Q: The target is the bacterial molybdopterin synthase sulfur carrier subunit: MKIKVKGYFTLRKAMDNKAVLEIEMKNASLGDVLKDLSNRFGEGFSDLIFDPKTKEVKNHILILVNGRHYIFLPKRLATELKEGDEVALFPQIAGG

The starting antibody Fv, numbered sequentially along each chain, is: VH: EVQLVQSGAEVKKPGASVKVSCKASGYTFTSYAIHWVRQAPGQGLEWIGGIDPENGATIYRRKFQGRVTMTADTSTSTVYMELSSLRSEDTAVYYCARENHLLLDYWGQGTLVTVSS VL: DVQVTQSPSSLSASVGDRVTITCRSSQSVEMFFLFNPLSWYLHKPGKAPQLLIYEASNRASGVPDRFSGSGSGTDFTLTISSLQPEDFATYYCMQVYDELLTFGQGTKVEIK

A model of the two together, with the target as the first chain:
Amino acid sequence: MKIKVKGYFTLRKAMDNKAVLEIEMKNASLGDVLKDLSNRFGEGFSDLIFDPKTKEVKNHILILVNGRHYIFLPKRLATELKEGDEVALFPQIAGG
Amino acid sequence: EVQLVQSGAEVKKPGASVKVSCKASGYTFTSYAIHWVRQAPGQGLEWIGGIDPENGATIYRRKFQGRVTMTADTSTSTVYMELSSLRSEDTAVYYCARENHLLLDYWGQGTLVTVSS
Amino acid sequence: DVQVTQSPSSLSASVGDRVTITCRSSQSVEMFFLFNPLSWYLHKPGKAPQLLIYEASNRASGVPDRFSGSGSGTDFTLTISSLQPEDFATYYCMQVYDELLTFGQGTKVEIK
């Protein structure tokens, strides 16, 4: 399945300034997509998203799946994605 | 509960600088950016800029670039905004506000800065 | 730079009236599918501004049901369905575009 990912602000820079990234994965949760992105872009990306101590997504990071914030999805990061799903990643406006 | 407490009113002469503080409590200081917004008498709200206290990264409205400096002190959970080369039109109430998911959810009480000769 | 224009600049209304305030941006603020990072704030003299509406249509915690927001792209509306005495204030929209925050010029709501 193909997933579209859009990073904004400092996260776009951490994703090599790609406006839209298409990822092909077989069966993937939102968490699996974030792990794949971390493997592709390294610590410059993962340090913006994840707290280094707790390994959880930082509180100020906004992650939308088809326009809905992941914290309002029943399975949150374990949400299974499907063909054509769009994931948007927003850090803070002031820095990252 | 989240609180942003600002320093007291200031009176300055044209050409001077002012440094306003904003002390945060009730949340993890380094987890959220702080923005500064001002209101001059009879005018609307005007965004000045913001700072990420985790790494000190800043963004300034172009109008203020070169005159504004924002800093953060994680040991005291305090953000500072310094505005230099003051003019009478810089007379305003200055607010700090916390950014959360692209909005300003908590605001300080405001600091009146008066610039007069 | 993005320009954000509110209409009207001021209005007078009676308690119980329906009040409509518009916010127009020179650039679409839609950043993602149906995501419009436009917020509305209430500001009374001597008080800090207060968040009312976020993401164009969501009420902030504790905001009465008489406040609602709508719109997308460039045109947004704040509606007060039945104006109360405590609602006279200046209302501001704020939009996020290309890492910048821009307030509308404000709409002063006065009670007749």

A: The structures here are computed rather than measured, so every effect on binding is a prediction.

Q: With H: and L: marking the antibody's heavy and light chains, and target residues unprefixed, what do H:E99F and L:F35M do in the first round?

A: The variant is predicted to bind far worse, and it cannot be placed reliably on the target. H:E99 in CDR-H3 originally hydrogen-bonds to the backbone of I93, which a phenylalanine side chain cannot do. L:F35 in CDR-L1 covers the hydrophobic L62, L64 and F90, where methionine may fit less snugly. Either change could be responsible.

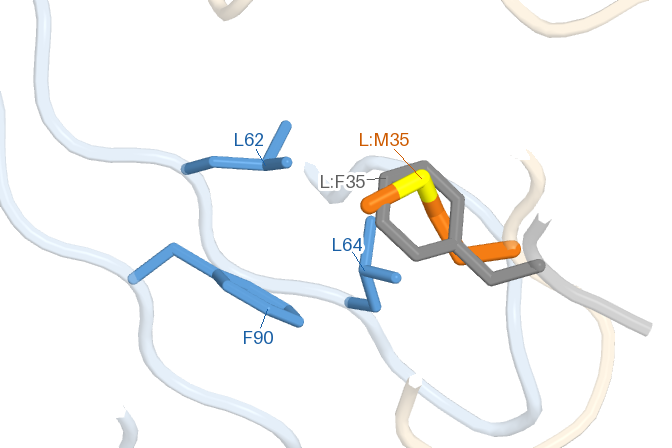
L:F35M is shown with L62, L64 and F90, with the old side chain gray, the new one orange and target residues blue. Throughout, dashed lines are the polar contacts of just the one model drawn; a bond that most other predictions lack is treated as absent in the text.

Q: What about L:F32E alone?

A: It is expected to reduce affinity sharply. The original CDR-L1 ring lies across a patch that includes K6, L64, E86 and A88. The variant has no dependable modelled arrangement, but a negative charge near E86 is plausibly unwelcome.

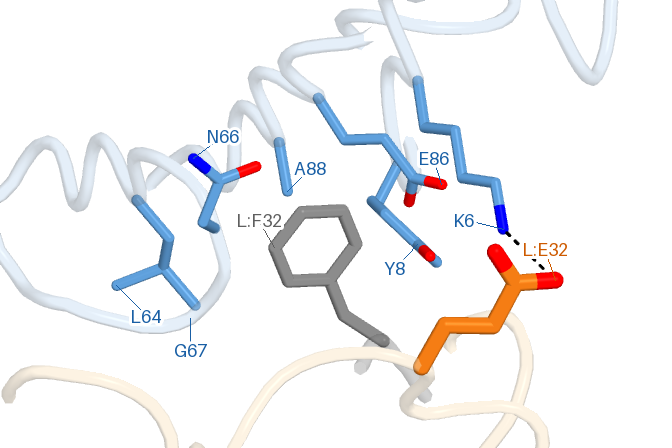
L:F32E is shown amid K6, L64, E86 and A88.

Q: How does H:G50R fare with H:L102F?

A: This is expected to be a much weaker binder. H:G50 in CDR-H2 just grazes A94, while H:L102 in CDR-H3 rests against F90 and I93. Both changes add bulk and may crowd the interface, though the new geometry is too uncertain to tell.

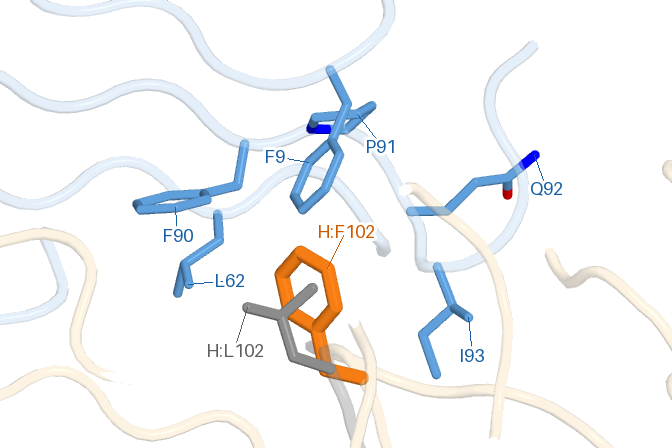
H:L102F appears with F9, L62, F90 and I93.

Q: And H:G50D by itself?

A: Predicted binding is far worse, with no trustworthy placement on the target. Aspartate brings both a side chain and a charge close to A94, and the space beside glycine may accommodate neither.

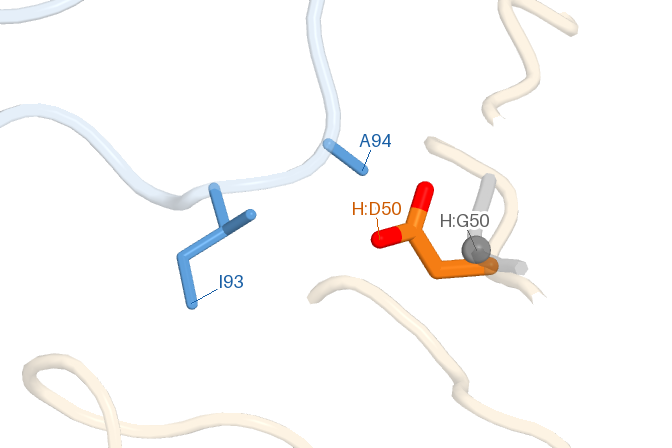
H:G50D is drawn beside I93 and A94.

Q: What happens with H:G50A and L:E99Y?

A: The pair is expected to reduce affinity greatly, so the start remains the best design so far. L:E99 in CDR-L3 originally leans against F9, and the new contacts are unresolved. Even a methyl group may be too much at H:G50, but the tyrosine could equally be the cause.

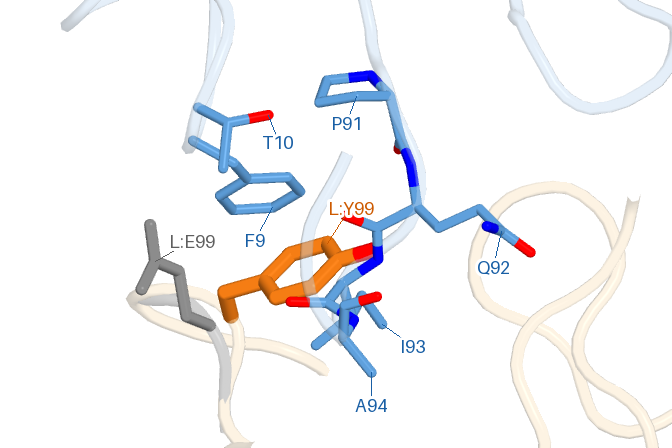
L:E99Y is laid onto the earlier design's pose, near F9, T10 and I93.

Q: What does L:F33K do?

A: It is expected to enhance affinity, and it carries forward into the best design so far. The CDR-L1 phenylalanine sits against N66, whereas lysine lightly brushes N66, G67 and E86. Elsewhere, H:A33 gains contact with A94. A flexible, positive side chain probably suits this polar, acidic edge better than a ring does.

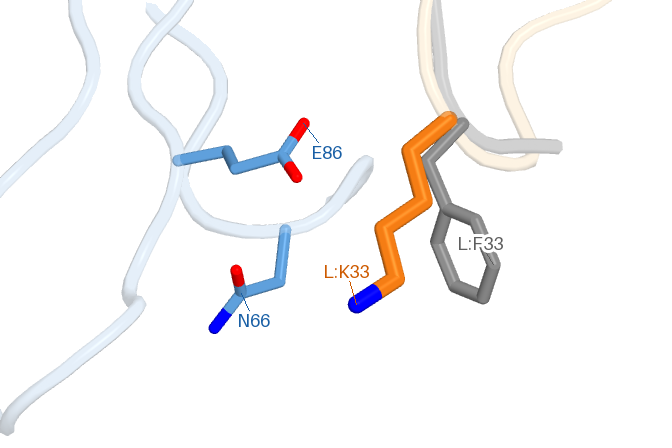
L:F33K is shown next to N66 and E86.

Q: On that background, how do H:L102F and L:F32N perform?

A: The variant is predicted to bind worse. H:F102 keeps F90 and I93 and also reaches F9 and L62, while L:N32 trades the ring's broad contact for hydrogen bonds to Y8 and E86. Further contacts appear elsewhere, so the contacts alone do not readily explain the decline.

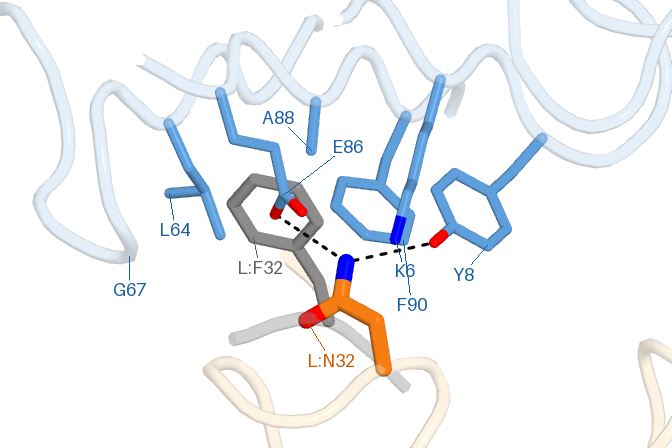
L:F32N appears with Y8, L64, E86 and A88.

Q: What about H:S31A with H:L102W?

A: A much weaker binder is expected, and its position on the target is uncertain. H:S31 in CDR-H1 bonds to H60 through its backbone, which alanine could also do. That casts suspicion on fitting tryptophan against F90 and I93, although this round does not separate the changes.

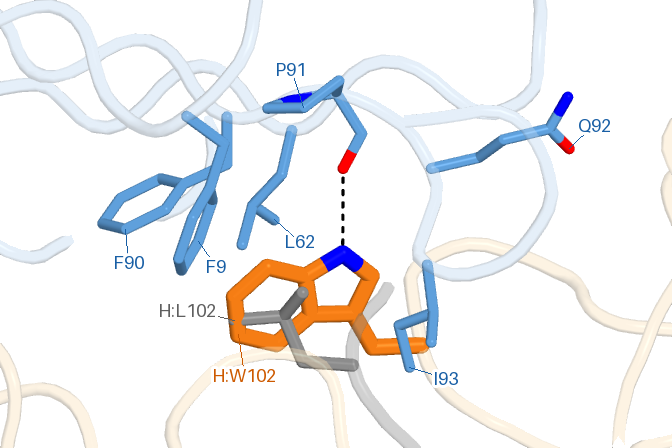
H:L102W is drawn among F9, L62, F90 and I93.

Q: And H:D52T together with L:L34N?

A: This pair is predicted to bind better, and both changes join the best design so far. In CDR-L1, a glancing leucine contact becomes an asparagine hydrogen bond to the N66 backbone, and L:K33 gains a backbone-to-backbone bond with G67. In CDR-H2, aspartate's contact with G95 gives way to light threonine contacts with Q92 and A94 through G96, while H:A33 loses A94. The new bonds may outweigh that loss, but neither change can take sole credit.

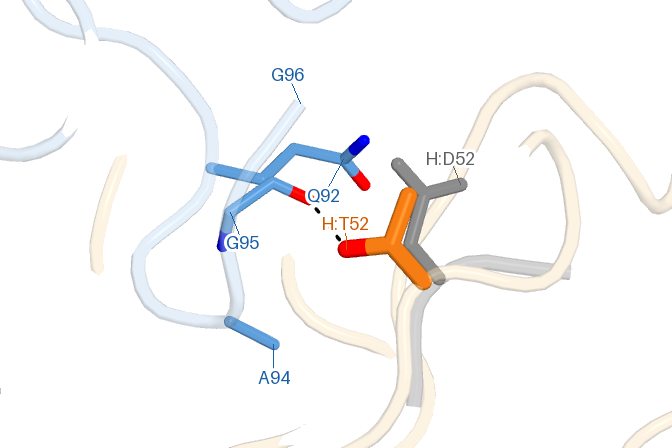
H:D52T is shown with Q92, A94, G95 and G96.

Q: What follows from L:F32V and L:F35T?

A: They are expected to reduce affinity substantially. L:V32 retains only E86 and A88, and L:T35 only L64. The hydrogen bonds from L:K33 to G67 and from L:N34 to N66 also vanish, suggesting that replacing both rings with short, branched side chains loosens the loop.

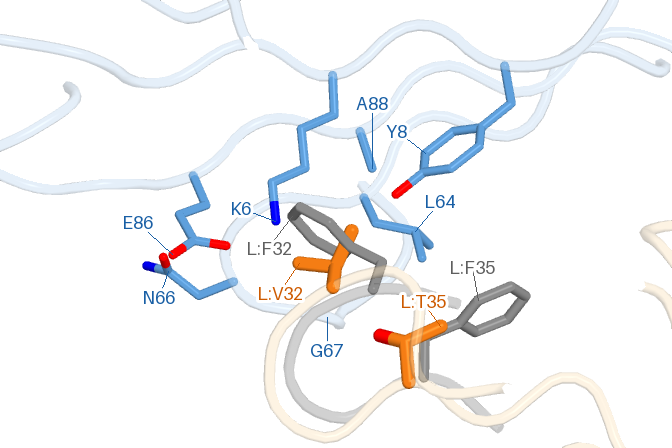
L:F32V and L:F35T appear with L64, N66, G67, E86 and A88.

Q: How does H:L102V do alone?

A: It is predicted to bind far worse. Leucine nestles against F90 and I93, whereas valine only skims L62 and F90 and loses I93. Being hydrophobic is apparently insufficient without leucine's reach.

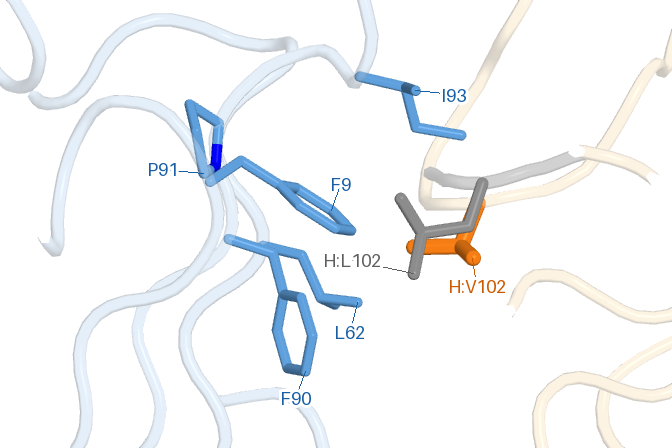
H:L102V is drawn beside L62, F90 and I93.

Q: What about H:A33S with L:F32A?

A: This is expected to be a stronger binder, and it becomes the best design so far. In CDR-H1, H:S33 keeps alanine's contact and backbone bond with Q92 and adds a side-chain hydrogen bond to it. L:A32 gives up most of the ring's contact, but neighboring L:K33 settles against N66 and E86, bonding to E86 through its own backbone. The ring is therefore dispensable here, perhaps because a small, neutral residue lets the loop close in. The share due to each change is unknown.

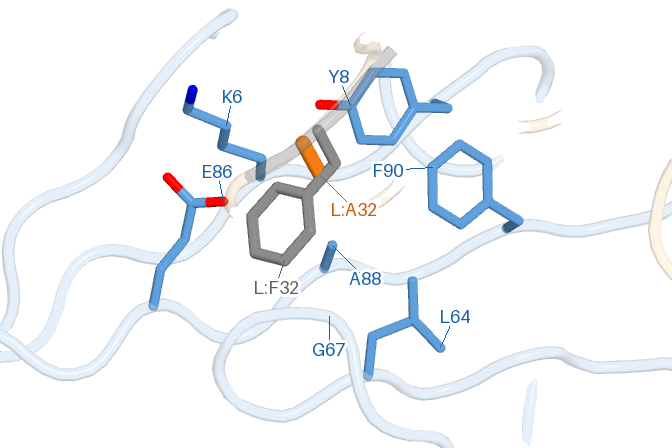
L:F32A is shown with Y8, E86, A88 and F90.

Q: From there, what do H:E99M and L:F35Y do?

A: They are expected to reduce affinity. L:Y35 keeps the same hydrophobic partners, but H:M99 loses the bond to the I93 backbone and the contact with Q92. H:S33 shifts its side-chain bond from Q92 to the I93 backbone, and L:V96 loses I93. The disturbed polar network is a plausible cause, though the tyrosine hydroxyl may also cost something.

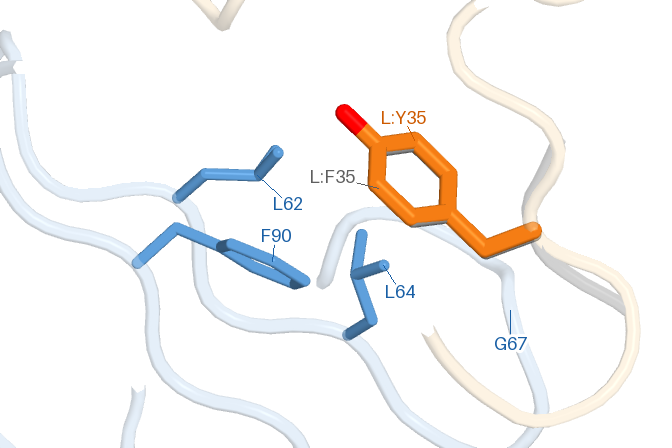
L:F35Y appears against L62, L64 and F90.

Q: And L:F35G alone?

A: The prediction is for far worse binding, with no reliable bound structure. Glycine removes the whole side chain covering L62, L64 and F90, and may also make the loop floppier.

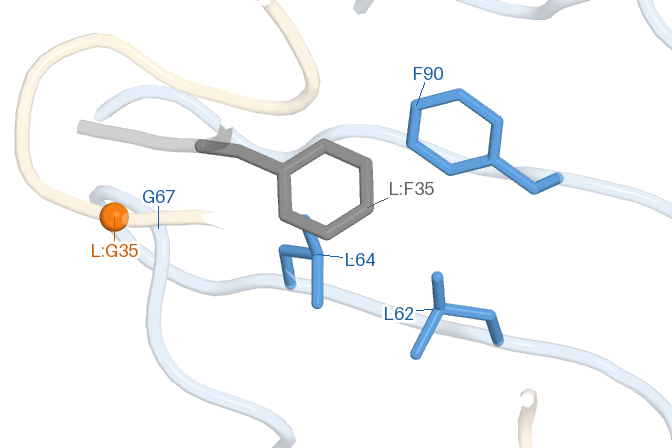
L:F35G is drawn with L62, L64, G67 and F90.

Q: How does L:K33N compare?

A: It is expected to be a far weaker binder. The backbone bonds to G67 and E86 survive, and L:E55 gains a hydrogen bond to H69, but the close fit against N66 and E86 disappears. Lysine's length, and perhaps its charge near E86, seems to matter.

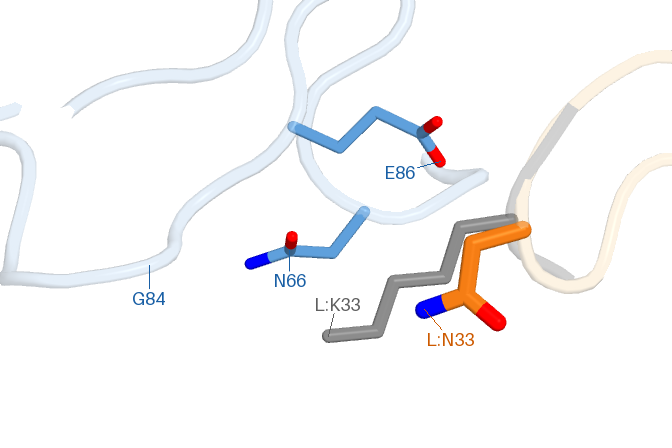
L:K33N is shown near N66, G84 and E86.

Q: What does H:N55S do?

A: Predicted affinity is about the same, and the change is not kept. The CDR-H2 asparagine bonds to the backbone of G95, while serine makes no lasting contact. That bond to the target's glycine-rich tail apparently contributes little.

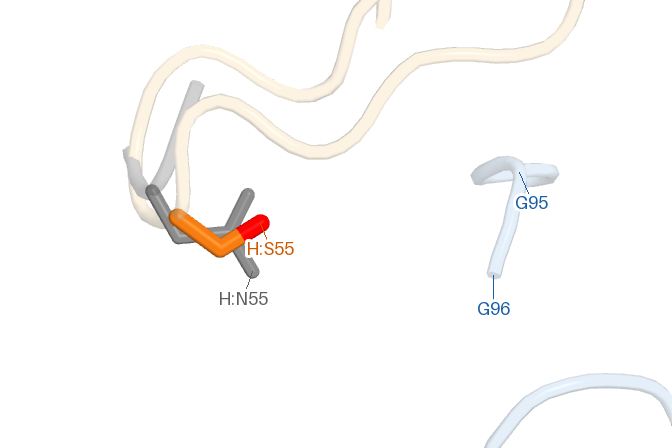
H:N55S appears beside G95 and G96.

Q: What about H:A57K and L:N34G?

A: The combination is predicted to bind worse. H:K57 in CDR-H2 touches G95 as alanine does, while L:G34 loses the bond to the N66 backbone and only grazes N66 and G67. The missing bond is a likely contributor, although a cost from lysine cannot be excluded.

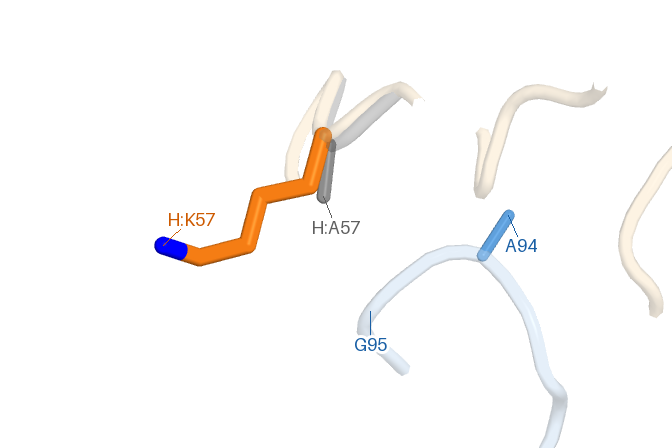
H:A57K is drawn next to A94 and G95.

Q: And H:Y32F with L:F35V?

A: These changes are expected to reduce affinity markedly. H:Y32 in CDR-H1 has only faint contact with N59 and Q92, and phenylalanine keeps the latter. L:V35 holds L64 and F90 but loses L62, which H:L102 now contacts, and H:S33 loses its backbone bond to Q92. Poorer coverage by valine would agree with the L:F35G result, though it is not isolated here.

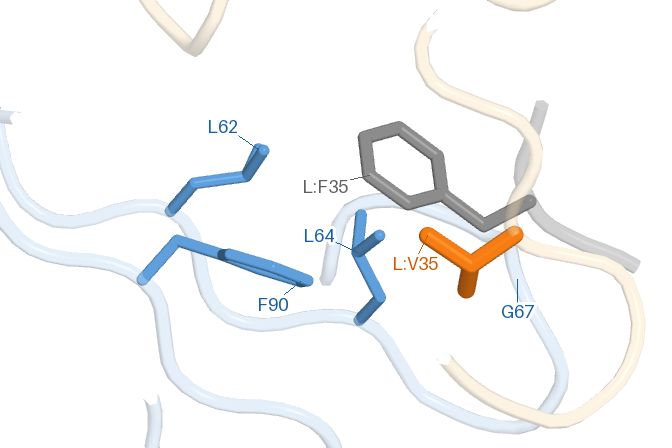
L:F35V is shown with L62, L64 and F90.

Q: Which design ranks highest overall?

A: The one carrying H:A33S, H:D52T, L:F32A, L:F33K and L:L34N. It is predicted to bind far better than the start, with a confidently modelled interface.

Its sequence is: VH: EVQLVQSGAEVKKPGASVKVSCKASGYTFTSYSIHWVRQAPGQGLEWIGGITPENGATIYRRKFQGRVTMTADTSTSTVYMELSSLRSEDTAVYYCARENHLLLDYWGQGTLVTVSS VL: DVQVTQSPSSLSASVGDRVTITCRSSQSVEMAKNFNPLSWYLHKPGKAPQLLIYEASNRASGVPDRFSGSGSGTDFTLTISSLQPEDFATYYCMQVYDELLTFGQGTKVEIK

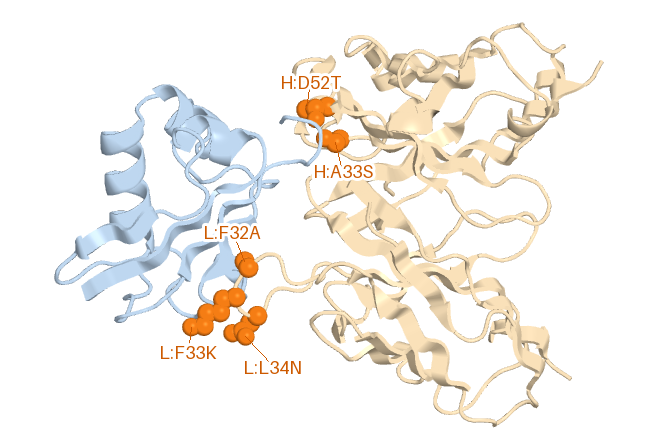
The whole final complex shows the target in pale blue and the binder in pale orange, with side chains that differ from the start as orange spheres.

Q: What does this target want from a binder?

A: The predictions favor a closely fitted hydrophobic center: the L:F35 ring over L62, L64 and F90, and the H:L102 side chain reaching F90 and I93. L:M31, L:V96, L:L101 and H:H101 add modelled contacts, although no round varies them.

Around that center, they favor polar partners. H:E99 bonds to the I93 backbone, H:S33 to Q92 and, in the final model, H:T52 to the A94 backbone. In CDR-L1, the preferred combination is a small L:A32, a long, positive L:K33 beside E86, and L:N34 bonding to the N66 backbone.

They disfavor shrinking L:F35, H:L102 or L:K33, and placing an acid at L:A32 or H:G50. Other replacements of H:G50, aromatics at H:L102 and nonpolar replacements of H:E99 also look unfavorable, though that evidence comes only from paired changes.